Mutational analysis of a nanobody designed against a YbhB/YbcL family protein

The target was a Raf kinase inhibitor-like protein of the YbhB/YbcL family, from Actinomycetota. Its site consisted mostly of loops, with a short helical stretch, and the binder was a 122-residue nanobody (VHH). All structures and binding changes were computed predictions rather than measurements.

Target sequence: MDLSSTSITPGSYIAMTHAEPGVGGQNISPELSWTPGPEGTASYTITCFDPDAPTGSGWWHWVVTDIPAEVTSLAEGADLPDGARSWTNDYGYSGWGGPWPPPGPAHHYEFRVFAVGVPRLDVPDDASCASARLTLSFNTLAEAGFTALFANPAS

Starting nanobody sequence: QVQLQESGGGLVQAGGSLRLSCAASGRTSSLGAMGWFRQAPGKEREFVAAVRGGIGGPYNADSVKGRFTISRDNAKNTVSLQMNSLKPEDTAVYYCAAARSGTIRIELYKYWGQGTQVTVSS

Residues were numbered sequentially along each chain, not by an antibody scheme. In the starting model, binder Arg52 in CDR2 formed a salt bridge with target Glu20 and lay against Pro21 and Tyr93, while binder Ile55 met target Trp59 and Tyr91. CDR3 ran along target Gln26, Asn27 and Ile28. The starting design served as the first lead.

Round 1. S30T added a methyl group to binder Ser30, a CDR1 residue that only grazed target Ser94. Introduced into the current lead, it produced essentially no net change in predicted binding. Thr30 remained just as marginal, although binder Arg100 now rested against target Asp79. A conservative change at the rim probably had little to act on, and Ser30 was retained.

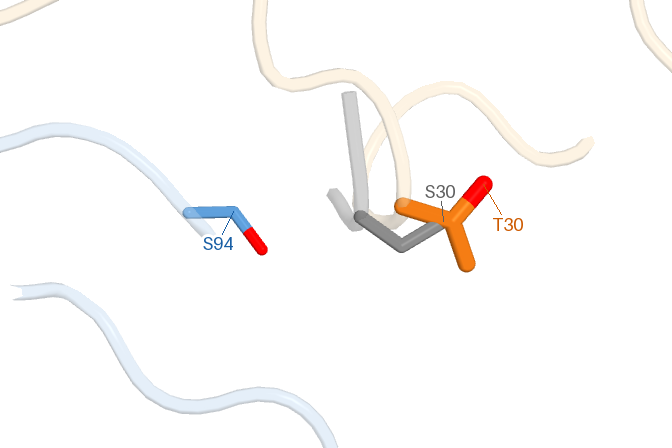
S30T beside target Ser94, with the old side chain in gray, the new one in orange and the target in blue. The close-ups each come from a single predicted structure, whose polar contacts are dashed; only those that persist from model to model count as bonds in the text.

Round 2. G102E placed an acidic side chain on binder Gly102 in CDR3, whose backbone hydrogen-bonded to target Asn27. Judged against the current lead, it conferred diminished predicted binding. The variant could not be placed reliably on the target and was dropped. A carboxylate may have been costly to bury so close to the target's loops.

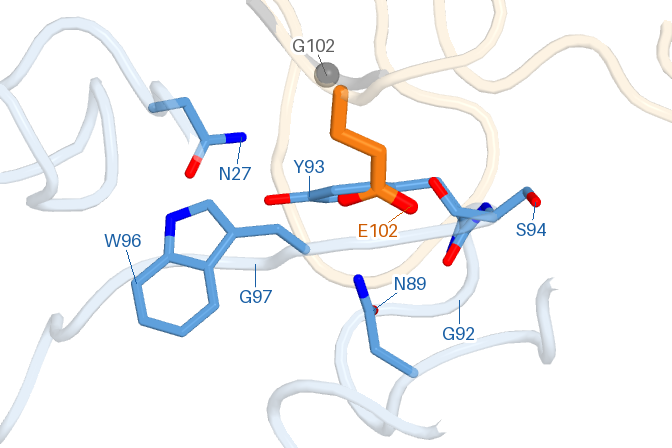
G102E laid onto the earlier design's pose, near target Asn27, Tyr93, Ser94 and Trp96.

Round 3. R105K exchanged one basic residue for another in CDR3, where binder Arg105 lay against target Gln26 and Ile28. When placed in the current lead, it shifted predicted binding favorably. Lys105 kept only the Ile28 contact, so the contacts did not explain the gain, though the slimmer side chain may have fitted more easily. R105K was carried forward.

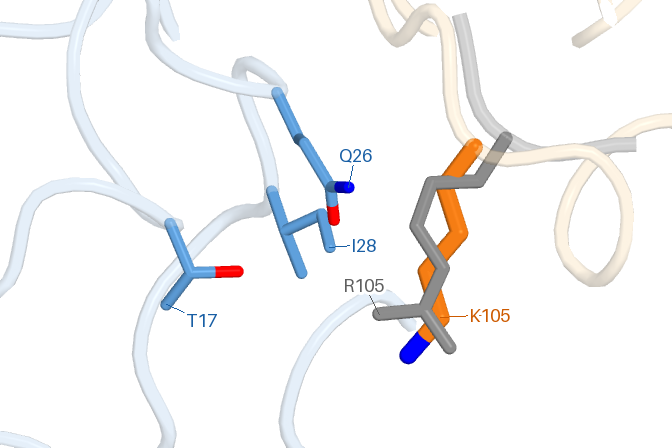
R105K with target Thr17, Gln26 and Ile28.

Round 4. G53I+Y59M+R100H altered binder Gly53, which skirted target Tyr91 to Tyr93, binder Tyr59, which rested on target Pro21, and binder Arg100, which brushed target Asp79. Introduced into the current lead, the set produced a large loss in predicted binding. No dependable pose emerged, and the set was discarded. Crowding by Ile53 or loss of the ring against Pro21 could have contributed, but the mutations were not separated.

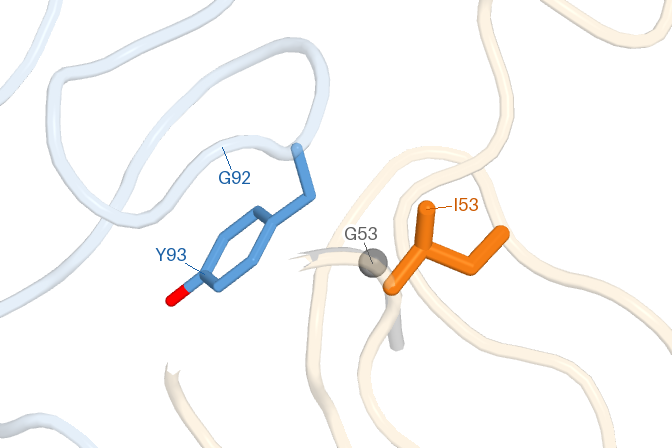
G53I with target Gly92 and Tyr93.

Round 5. G32R+G54A+R100S changed binder residues in only faint contact with the target: Gly32 with Tyr93, Gly54 with Tyr91 and Gly92, and Arg100 with Asp79. Judged against the current lead, the combination conferred greatly diminished modelled binding. The complex was left uncertain, and the lead stood. The glycines may have provided clearance or backbone flexibility despite contributing little contact.

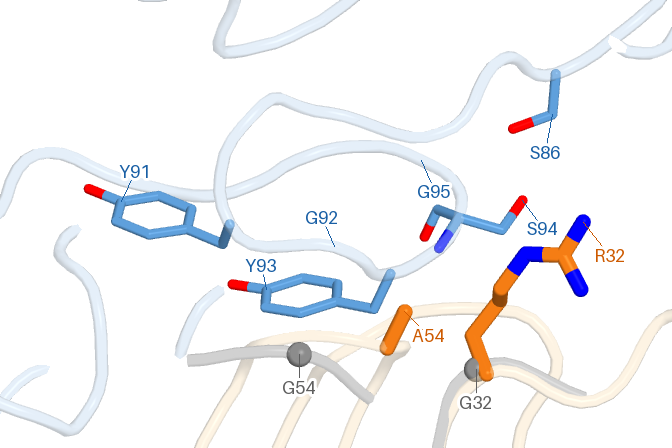
G32R+G54A laid onto the earlier design's pose, near target Ser86 and Tyr91 to Gly95.

Round 6. G56A added a methyl group to binder Gly56 in CDR2, which lay loosely beside target Glu20, Tyr91 and Tyr93. When placed in the current lead, it shifted computed binding favorably. Ala56 settled against Tyr93, suggesting that the methyl filled a small space beside the aromatic residue; it may also have stiffened the loop. G56A joined R105K in the lead.

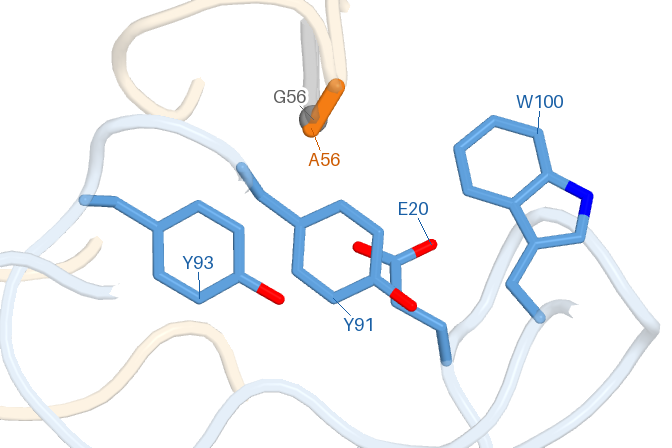
G56A with target Glu20, Tyr91, Tyr93 and Trp100.

Round 7. G32K put a long, basic side chain on binder Gly32 in CDR1, which grazed target Tyr93 and Ser94. Introduced into the current lead, it produced a large loss in predicted binding. The variant had no reliable pose and was set aside. Together with the arginine tried in round 5, this suggested that the position lacked room for a long, charged residue.

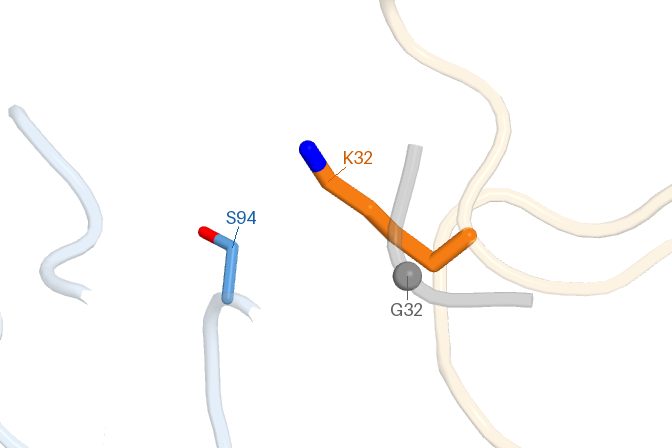
G32K with target Ser94.

Round 8. Y59F+G102S+T103I replaced binder Tyr59, which lay on target Pro21, binder Gly102, which bonded to target Asn27, and binder Thr103, which hydrogen-bonded to the backbone of target Gln26. Judged against the current lead, the set conferred sharply diminished predicted binding. Its placement was unresolved, and it was not kept. Isoleucine lacked the threonine hydroxyl, a plausible cause, although the other mutations could not be excluded.

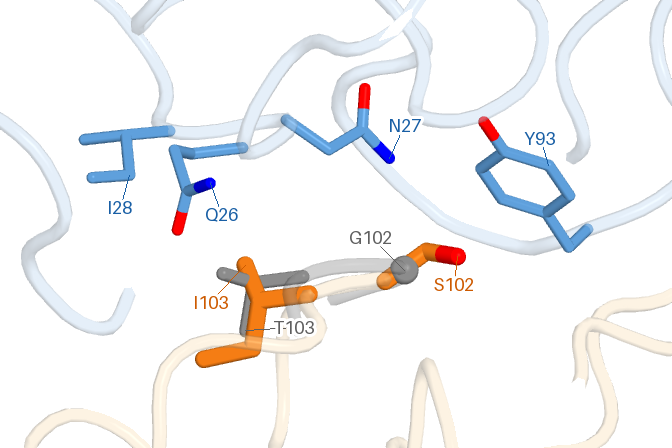
G102S+T103I with target Gln26, Asn27, Ile28 and Tyr93.

Round 9. S101Q lengthened binder Ser101 in CDR3, which scarcely reached target Ser94. When placed in the current lead, it shifted predicted binding unfavorably. Gln101 nevertheless hydrogen-bonded to target Ser29 and to the backbones of Ser29, Gly77 and Ala78, and lay against Gly77. These contacts did not account for the loss; perhaps they failed to repay the cost of desolvating and ordering the amide. The lead was unchanged.

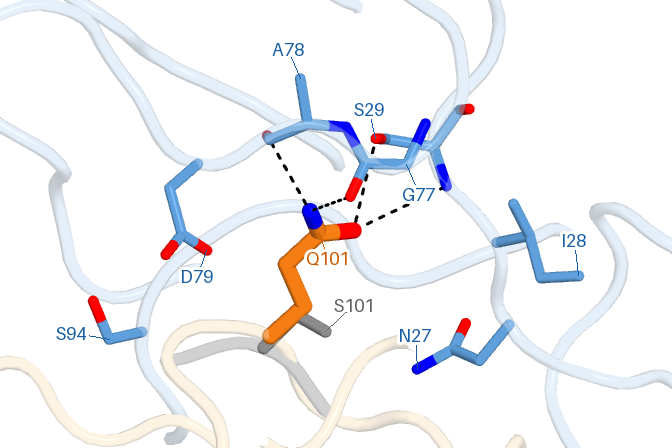
S101Q with target Ser29, Gly77, Ala78 and Ser94.

Round 10. R52K+S101Q+G102F altered binder Arg52, which paired with target Glu20 and touched Pro21 and Tyr93, along with binder Ser101, near target Ser94, and binder Gly102, bonded to target Asn27. Introduced into the current lead, the set produced a gain in predicted binding and was carried forward. Lys52 kept Glu20 and Tyr93, Gln101 bonded to the backbones of target Gly77 and Ala78, and Phe102 lay against Pro21 and Tyr93 while preserving the Asn27 bond. Binder Ile55 left target Trp59 and Tyr91 for Gly92, with which both it and binder Ala56 formed backbone hydrogen bonds. An aromatic ring against proline and tyrosine offered a plausible explanation, but G102F was not tested alone.

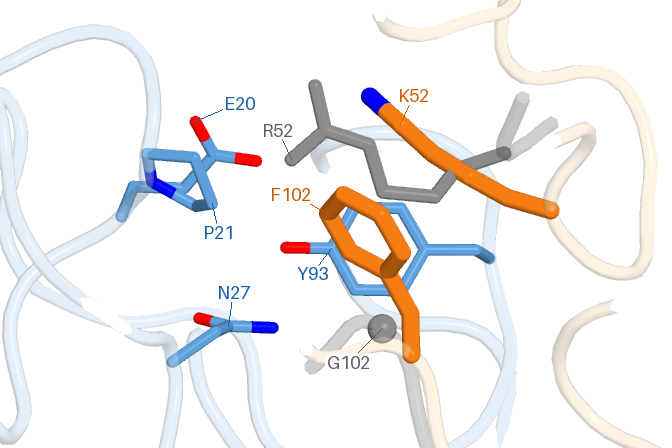
R52K+G102F with target Glu20, Pro21, Asn27 and Tyr93.

Round 11. I55N+R100H replaced binder Ile55, which lay on target Gly92 and shared a backbone hydrogen bond with it, and binder Arg100, by then salt-bridged to target Asp79. Judged against the current lead, the pair conferred improved modelled binding and was adopted. His100 stayed against Asp79 without the salt bridge, Asn55 only brushed Gly92, and the backbone bonds to Gly92 disappeared. The contacts thus left the gain unexplained, although a polar residue may have suited position 55 if it was exposed to solvent.

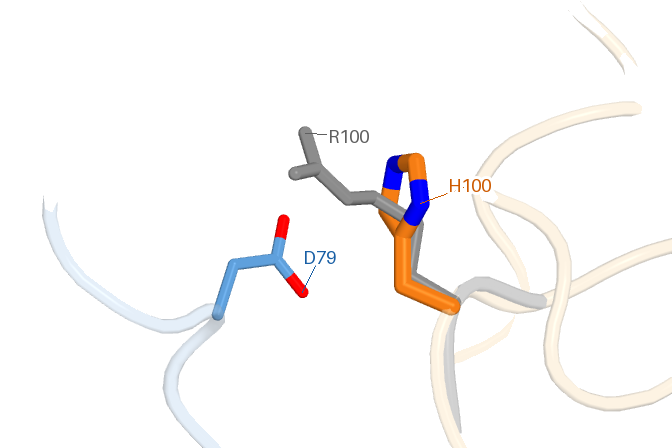
R100H with target Asp79.

Round 12. L108V shortened binder Leu108 in CDR3, which rested on target Ile28 and Gly77. When placed in the current lead, it shifted predicted binding unfavorably. Val108 hardly reached either residue, suggesting that this nonpolar patch called for the length of leucine. Leu108 was retained.

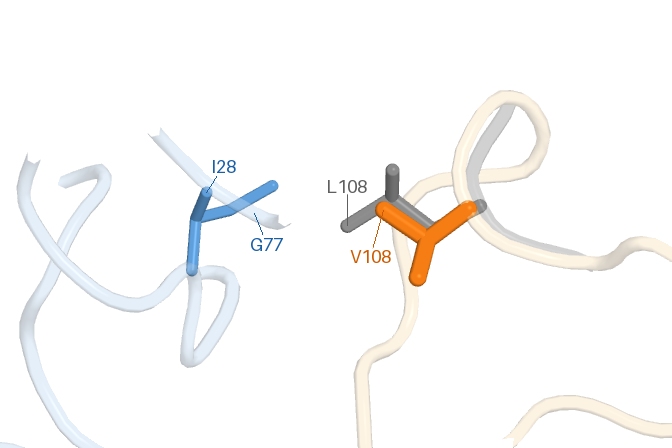
L108V with target Ile28 and Gly77.

Round 13. T103Y substituted a large aromatic residue for binder Thr103, which hydrogen-bonded to the backbone of target Gln26. Introduced into the current lead, it produced a large loss in computed binding and was rejected. Tyr103 lost that bond and only skimmed target Gln26 to Ile28 and Gly77, while binder Gln101 switched from the backbone of target Ala78 to that of Trp96. As with the isoleucine in round 8, the side chain probably could not replace a hydroxyl held close to the main chain.

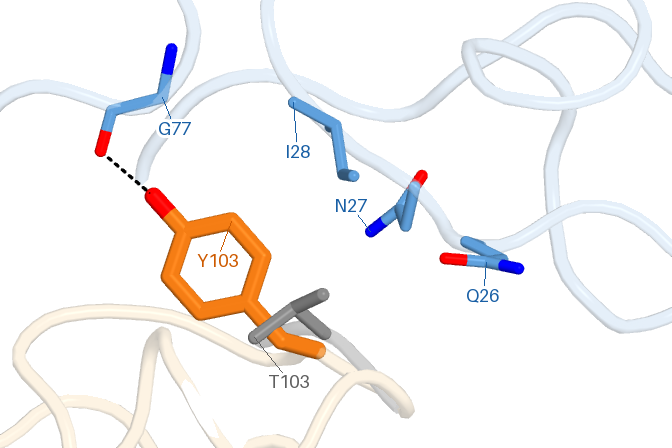
T103Y with target Gln26, Asn27, Ile28 and Gly77.

Round 14. Q101L+K105T+K110D changed binder Gln101, bonded to the backbone of target Ala78, binder Lys105, lying on target Ile28, and binder Lys110, salt-bridged to target Asp79. Judged against the current lead, the set conferred greatly diminished predicted binding. No trustworthy pose was obtained, and the lead stood. Repulsion between Asp110 and Asp79, loss of the amide and a shorter reach toward Ile28 were all possible causes.

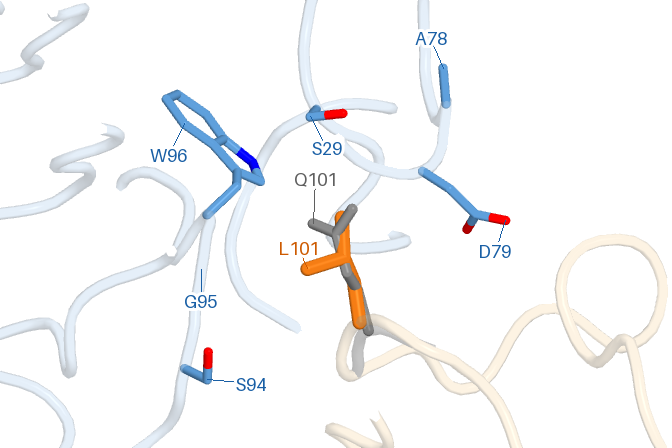
Q101L with target Ser29, Ala78, Asp79 and Trp96.

Round 15. K52R+Q101S restored the starting residues at binder Lys52, which engaged target Glu20 and Tyr93, and binder Gln101, which bonded to target Ala78. When placed in the current lead, the pair shifted predicted binding unfavorably and was not kept. Arg52 had the same partners as lysine, Ser101 made no stable contact, and binder Phe102 gained packing against target Asn27. Loss of the Ala78 bond may have mattered, but glutamine alone had been unfavorable in round 9. Either its value depended on its neighbors, or lysine fitted better beside Phe102, or both.

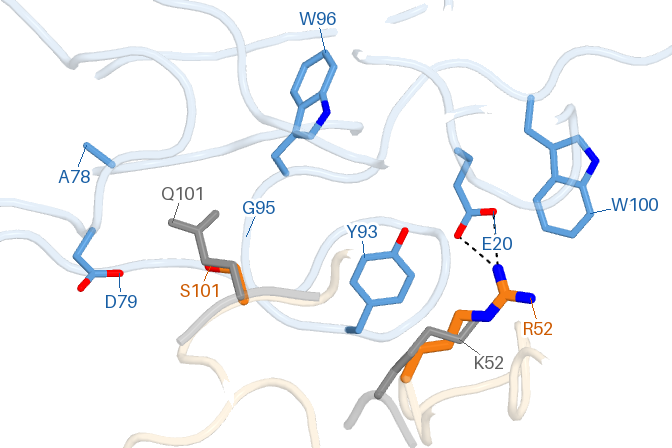
K52R+Q101S with target Glu20, Ala78, Asp79 and Tyr93.

Round 16. F102L removed the ring of binder Phe102, which lay against target Pro21 and Tyr93 and bonded through its backbone to Asn27. Introduced into the current lead, it produced a large loss in predicted binding. The variant could not be positioned with confidence, and Phe102 was retained. Hydrophobicity alone appeared insufficient, since a branched side chain would lack the flat face that suits proline and tyrosine.

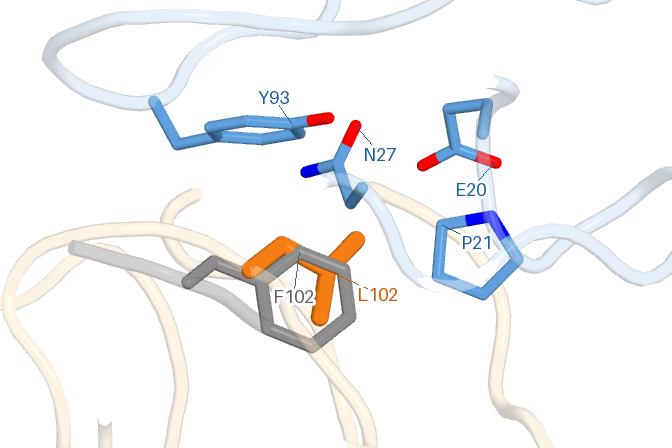
F102L with target Glu20, Pro21, Asn27 and Tyr93.

The best design overall was the lead from round 11, carrying R52K+I55N+G56A+R100H+S101Q+G102F+R105K. Its predicted binding was far better than that of the starting nanobody, and its interface was modelled with confidence.

Final nanobody sequence: QVQLQESGGGLVQAGGSLRLSCAASGRTSSLGAMGWFRQAPGKEREFVAAVKGGNAGPYNADSVKGRFTISRDNAKNTVSLQMNSLKPEDTAVYYCAAAHQFTIKIELYKYWGQGTQVTVSS

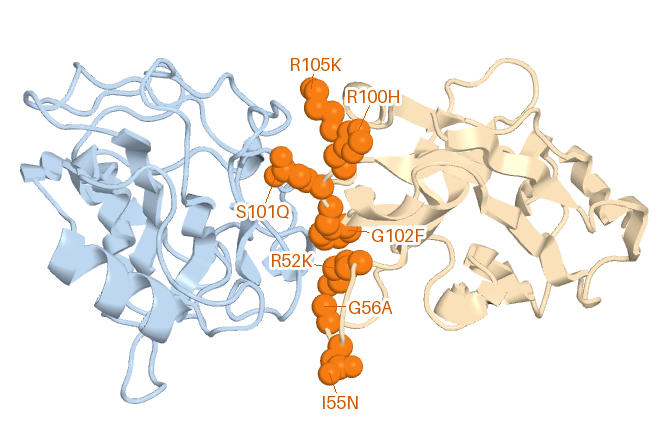
The final complex, with the target in pale blue, the binder in pale orange and the side chains that differ from the start as orange spheres.

Taken together, the predictions favored a CDR3 that followed target Gln26 to Ile28 closely. On the binder, this meant phenylalanine at 102 against target Pro21 and Tyr93, threonine at 103 bonding to the Gln26 backbone, and leucine at 108 reaching Ile28 and Gly77. Lysine was preferred to arginine at 105. Binder Ile104, never varied, lay on Pro21 and Gln26 and shared a backbone hydrogen bond with the latter. Binder His100 and Lys110 met target Asp79, and binder Gln101 bonded to Ala78, although the evidence for these residues came only from combined mutations.

In CDR2, the predictions favored a basic residue at 52 opposite target Glu20 and alanine at 56 against target Tyr93. They accepted asparagine at 55 and retained tyrosine at 59, which lay on target Pro21 and bonded to its backbone. They disfavored long, basic residues at binder position 32, glutamate or leucine at 102, bulk at 103 and a shorter side chain at 108. Less certainly, they argued against replacing the glycines at 53 and 54 or placing an acid at 110, opposite target Asp79.